The binder covers a surface of Deinococcus acyl-CoA-binding protein built from helices and adjoining loops, where nonpolar and aromatic side chains mix with lysines and other polar groups. The binder is a 120-residue nanobody. None of these designs was made or assayed, so all structures and binding effects are computed predictions.

Target sequence: MTSDIQAAFVRAQQDAQTLSKKPSNDVMLRLYALYKQGSGGDAGTERPGGFDFVGAAKYDAWDALRGKSTEDAQREYIELVRSLQAGS

Starting nanobody: QVQLQESGGGLVQAGGSLRLSCAASGSLILMLGADWDRQAPGKQRELVATISLKGKTLYADSVKGRFTISRDNAKNTVYLQMNSLKPEDTAVYYCNAGLLDLGFTVRNYWGQGTQVTVSS

The two are predicted to dock like this:
Amino acid sequence: MTSDIQAAFVRAQQDAQTLSKKPSNDVMLRLYALYKQGSGGDAGTERPGGFDFVGAAKYDAWDALRGKSTEDAQREYIELVRSLQAGS
Amino acid sequence: QVQLQESGGGLVQAGGSLRLSCAASGSLILMLGADWDRQAPGKQRELVATISLKGKTLYADSVKGRFTISRDNAKNTVYLQMNSLKPEDTAVYYCNAGLLDLGFTVRNYWGQGTQVTVSS
């Protein structure tokens, strides 16, 4: 059910903070992107401009998931966190 | 706790070289981008160099061709190679970085600064 997935998504967010080993940089960006997509859907249309390199990195990771449903993003996030827990 | 730790400062003769390092301590973090700033006595802090996650760089005109910013993503460390140093480069050098943690917050952190003194 949608509420069951939402509860699992919130739980996975808490569990991610207790991982014992650092995920790779790509996995950390993917976790961030799935979190943003699962929480609020597609990124906005305004990419940070100029020399805001940190903002651009955040936006580009999130925007790469444009079109993915919030439910699919939540499921993928949950699965990724569970995979990381099993490998630690 | 996440901290940025600068190292590599010191006293050097004009024309010499130093390499500054800035390492992010703490677990479960990714450095999205980083800057080196400097502040000489009686002057405002100025940007020296900046580097993006993918390695894109920008330099102040006063250091172009002499300074190189780089990063080691595996170590979450940013470097500033300073060549052909001049007395005008004397300053406290500060590292600043945007760090992503697994709480999904991106925060900017500053190091405590490292003194570079260039004698003539």

Residues are numbered sequentially along each chain, without an antibody numbering scheme. Every substitution is made in the working design, meaning the best nanobody so far, and lies in one of its binding loops, CDR1, CDR2 or CDR3.

## Trial 1: I51S

Binder I51, in CDR2, only grazes target F53. Does binding get better or worse with I51S?

Prediction: Most likely neither. Serine is just as marginal a partner for F53, which may explain why losing the larger side chain matters little. The working design keeps I51.

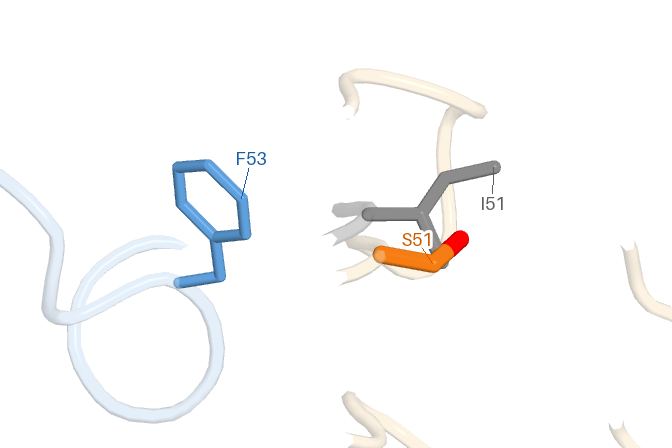
I51S beside target F53, with the old side chain gray, the new one orange and the target's residues blue. Dashes in these pictures mark polar contacts in a single prediction; the text follows the consensus of the predictions, so the two can differ.

## Trial 2: I51Q

I51Q puts a longer, polar side chain in place of that same isoleucine at the edge of target F53. Can this variant out-bind the working design?

Prediction: No, it ties. Glutamine also makes little contact, suggesting that the interface depends little on this side chain. I51 stays.

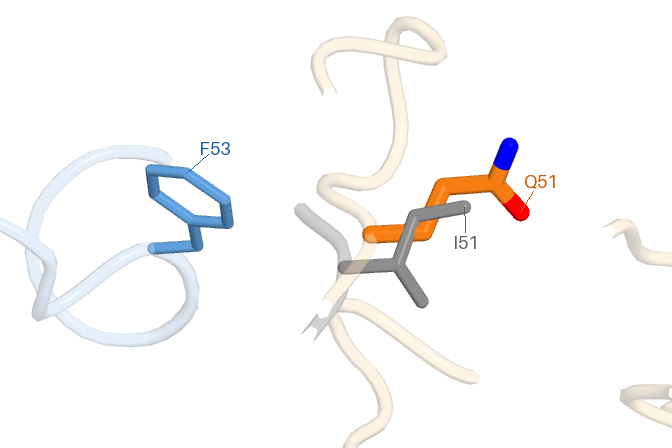
I51Q beside target F53.

## Trial 3: L28I

Binder L28, in CDR1, rests against target loop residues K21 and K22. Is the effect of L28I on affinity enhancing, neutral or detrimental?

Prediction: Enhancing. Isoleucine keeps both lysine contacts and also reaches target M28. Elsewhere, binder F104 gains target A16 and Y32 and loses Q13. Isoleucine is the same size as leucine but branches closer to the backbone, so a better-fitting shape is the likely reason. L28I is carried forward.

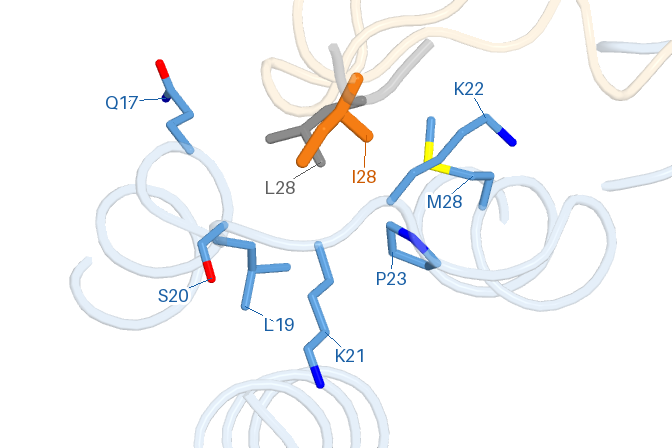
L28I among target residues including K21, K22 and M28.

## Trial 4: L32Y

Binder L32, in CDR1, lies against V54, A57 and K58 on a target helix. Does binding to the target get worse or better with L32Y?

Prediction: Much worse, most likely. The variant has no reliably modelled binding position, so its contacts are unknown. Tyrosine may be too bulky to sit where leucine does. L32 stays.

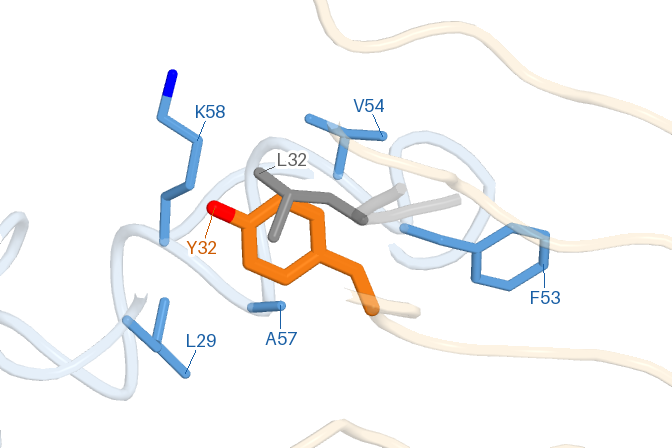
L32Y with target L29, F53, V54, A57 and K58.

## Trial 5: N108S

Binder N108, in CDR3, makes only glancing contact with target V54. Can the N108S variant out-bind the working design?

Prediction: No, it falls far short. No dependable bound arrangement emerges, which the faint original contact does not explain. Asparagine might help hold CDR3 in shape. N108 is retained.

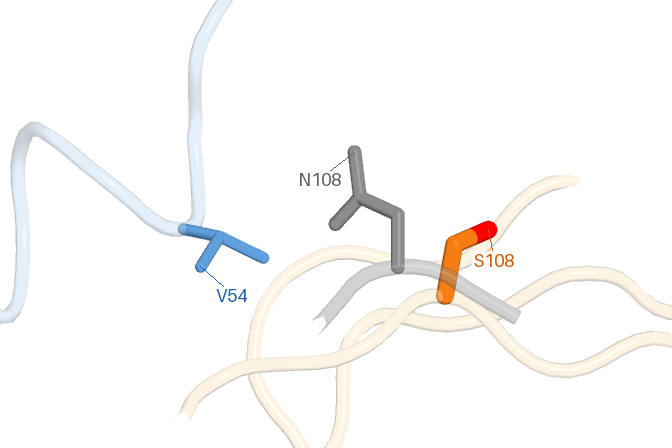
N108S beside target V54.

## Trial 6: T50V

Binder T50, in CDR2, sits against target F53. Would you class T50V as enhancing, neutral or detrimental for affinity?

Prediction: Detrimental. Valine still meets F53, but binder L100 loses target M28, and binder F104 loses target A16. Valine resembles threonine with a methyl in place of the hydroxyl, so that hydroxyl may help position the binding loops. T50 stays.

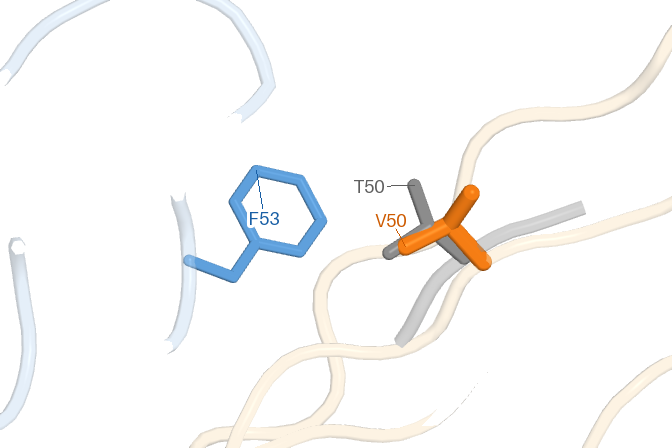
T50V beside target F53.

## Trial 7: L32V and S52Y

Binder L32 contacts target V54, A57 and K58, while binder S52, in CDR2, contacts target F53. Does binding improve or worsen with L32V and S52Y together?

Prediction: It most likely worsens greatly. The nanobody cannot be placed on the target with confidence. Valine may be too short, or tyrosine too large, but this pair does not separate their effects. Neither is kept.

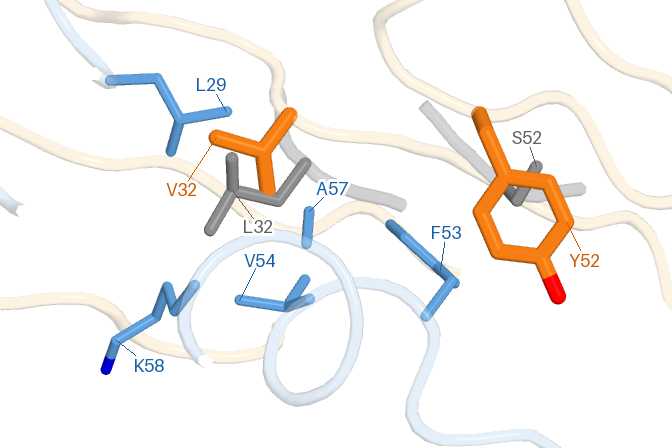
L32V and S52Y with target L29, F53, V54, A57 and K58.

## Trial 8: I28V

Binder I28 touches target K21, K22 and M28. Can the I28V variant, one carbon smaller, bind more tightly than the working design?

Prediction: No, it falls well short. The predicted loss is large, and the bound orientation is uncertain. Valine keeps the branching but has less reach, suggesting that length matters here along with shape. I28 stays.

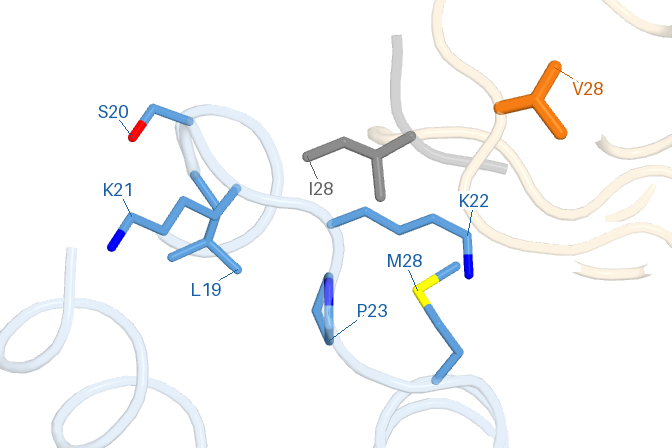
I28V, laid onto the earlier design's pose, near target K21, K22 and M28.

## Trial 9: F104Y

Binder F104, in CDR3, nestles among target A16, L31, Y32, Y35 and Y77. Is F104Y enhancing, neutral or detrimental for affinity?

Prediction: Neutral. Tyrosine trades target A16 for Q13, keeps the other contacts and forms a hydrogen bond to Y77. Binder I28 also gains target S20. The new bond may only repay the cost of taking the hydroxyl out of water. F104Y is not adopted.

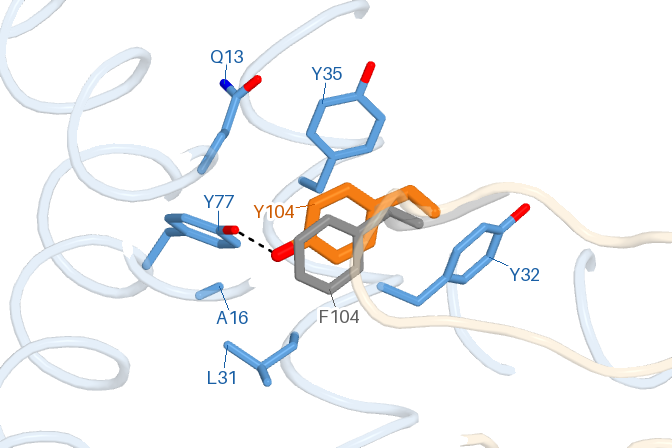
F104Y among target Q13, A16, L31, Y32, Y35 and Y77.

## Trial 10: I29V

Binder I29, in CDR1, only brushes target K22 and M28. Does binding get better or worse with I29V?

Prediction: Better, most likely. Valine brushes the same residues, and binder L100 loses target M28, so the contacts do not explain the gain. A smaller side chain might let CDR1 settle more comfortably. I29V joins the working design.

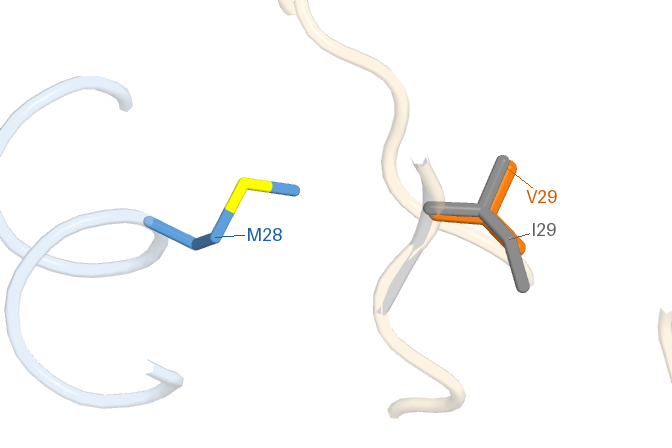
I29V beside target M28.

## Trial 11: I28L and L102E

Binder I28 meets target S20, K21, K22 and M28, while binder L102, in CDR3, meets target L19, P23 and M28. Can a variant with I28L and L102E out-bind the working design?

Prediction: No, it falls far short. Leucine retains only target K22, and glutamate merely skims target A16 and Q17. Binder L32 loses target K58, and binder F104 loses target Y77. New contacts elsewhere, including a hydrogen bond from the binder's V29 backbone to target K22, do not compensate.

A charge probably suits this nonpolar patch poorly, but I28L also reverses an earlier gain, so the blame cannot be assigned to either alone. Both are dropped.

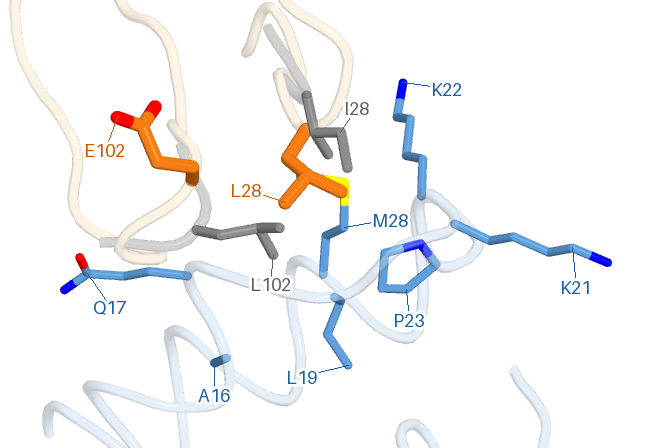
I28L and L102E with target residues including L19, K22, P23 and M28.

## Trial 12: L100M

Binder L100, in CDR3, leans on target Y32. Is the effect of L100M on affinity enhancing, neutral or detrimental?

Prediction: Strongly detrimental. Methionine still meets Y32, but the interface shifts. Binder I28 gains target L19 and binder N73 gains target N25, while binder L32 and T50 lose target A57 and F53, respectively. Branched leucine may seat the nanobody in a way that flexible methionine cannot. L100 stays.

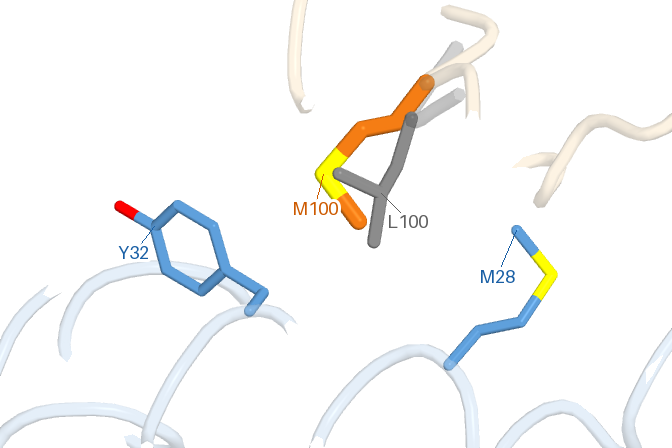
L100M with target M28 and Y32.

## Trial 13: L32G

L32G removes the binder side chain that lies against target V54, A57 and K58. Does binding get better or worse?

Prediction: Much worse, most likely. No trustworthy model of the complex results. Glycine offers no side chain to cover the helix and may also loosen CDR1. Together with L32Y, this suggests a need for a nonpolar side chain of about leucine's size. L32 stays.

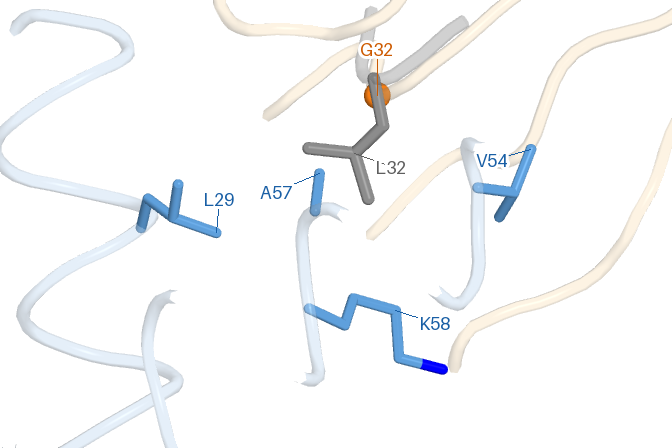
L32G with target L29, V54, A57 and K58.

## Trial 14: L58K and F104N

Binder L58, in CDR2, contacts target F51 and F53, while binder F104 now contacts target Q13, A16, L31, Y35 and Y77. Can a variant with L58K and F104N out-bind the working design?

Prediction: Yes, it can. The new lysine keeps only target F51, and the asparagine lies against target Y32 and Y35 while hydrogen bonding to Y77. Binder L100 regains target M28, although binder L32 loses target K58.

A small amide plausibly suits these tyrosines, and lysine can offer its carbon chain to a ring while leaving its charge in water. Either substitution, or both, could account for the gain. Both are carried forward.

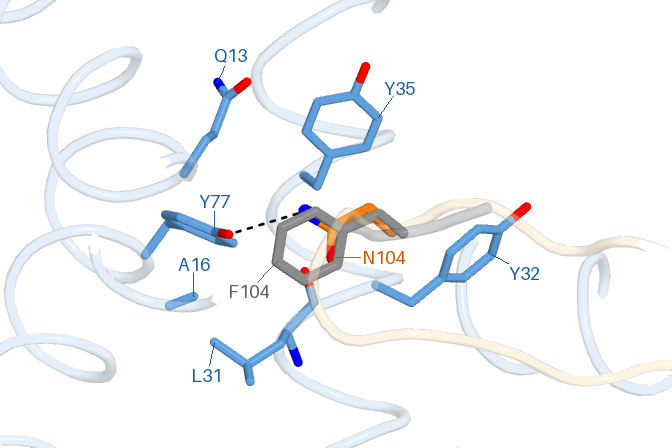
F104N among target Q13, A16, L31, Y32, Y35 and Y77.

## Trial 15: S52Y and K58S

Binder S52 touches target F53, and binder K58 touches target F51. Are S52Y and K58S together enhancing, neutral or detrimental for affinity?

Prediction: Strongly detrimental. Tyrosine still meets F53, but the new serine finds no lasting partner. Binder K56 loses target F53, and binder L100 loses target M28. Both variants containing S52Y fare badly, which hints at crowding, although it is never tried alone and losing F51 may also matter. Neither substitution is kept.

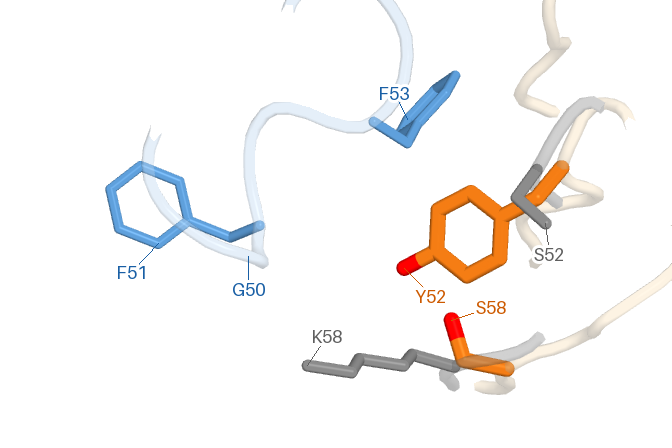
S52Y and K58S with target G50, F51 and F53.

## Trial 16: L102Y

Binder L102 now fits among target A16, Q17, L19, P23 and M28. With L102Y, does binding to the target get worse or better?

Prediction: Worse, most likely. Tyrosine trades target Q17 for L31 and hydrogen bonds to the backbone of target K21, while binder N104 loses target Y32. The larger, more polar side chain may disturb the fit of CDR3 by more than the new bond repays. L102 stays.

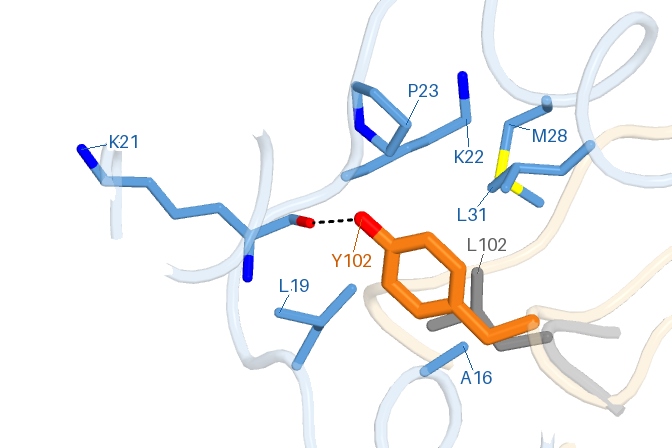
L102Y with target residues including L19, K21, P23, M28 and L31.

## Trial 17: N104Q

Binder N104 contacts target Y32 and Y35 and hydrogen bonds to Y77. Can the N104Q variant bind more tightly than the working design?

Prediction: No, it ties. Glutamine keeps those interactions, adds close contact with target L31 and Y77, and hydrogen bonds to the backbone of target Y32. The binder's G103 backbone also bonds to target Q13. The cost of ordering a longer side chain and burying polar groups may cancel these additions. N104 stays.

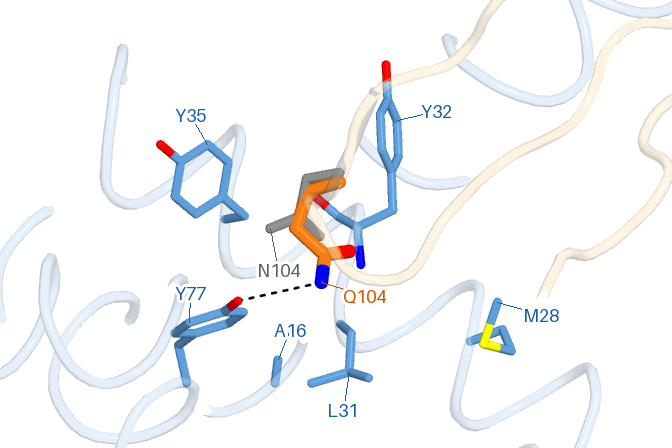
N104Q with target residues including L31, Y32, Y35 and Y77.

## What the target wants from a binder

The best design overall comes from trial 14 and carries L28I, I29V, L58K and F104N. It is predicted to bind far better than the starting nanobody, and its interface is modelled with confidence.

Final nanobody: QVQLQESGGGLVQAGGSLRLSCAASGSIVLMLGADWDRQAPGKQRELVATISLKGKTKYADSVKGRFTISRDNAKNTVYLQMNSLKPEDTAVYYCNAGLLDLGNTVRNYWGQGTQVTVSS

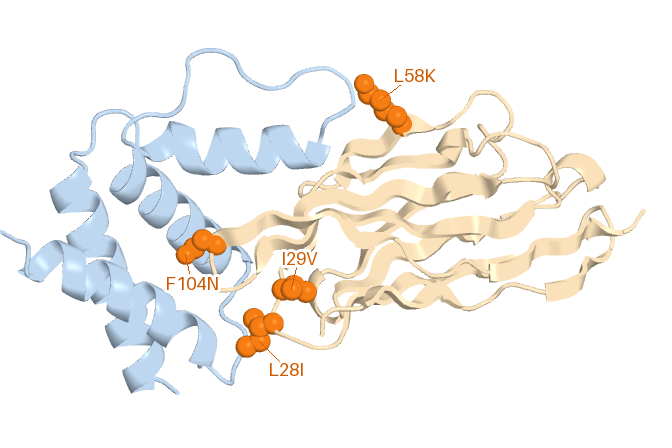
The whole final complex, with the target pale blue, the binder pale orange and the side chains that differ from the start as orange spheres.

The predictions favor closely fitted, medium-sized nonpolar side chains across much of this interface. In CDR1, that means isoleucine at 28 against the target's S20 to K22 loop and M28, and leucine at 32 against target V54 and A57. Valine is preferred to isoleucine at 29 despite little contact. In CDR3, it means leucine at 100 against target M28 and Y32, and leucine at 102 in the patch around target L19 and P23. Binder L30, L53, K56 and V106 also contribute contacts, but their alternatives are unexplored.

Around target F51 and F53, the favored binder combination is small, polar T50 and S52 with a long side chain at 58. Binder position 104, facing the target's tyrosines, accepts either an aromatic ring or an amide, with the best predictions pairing an amide there with lysine at 58.

The predictions argue against shortening binder I28, putting tyrosine or glycine at 32, and putting tyrosine at 102. Less certainly, since they appear only in pairs, they also disfavor glutamate at 102 and tyrosine at 52. Even the mild-looking T50V, L100M and N108S are best avoided, and an extra hydrogen bond alone is no reason to expect tighter binding.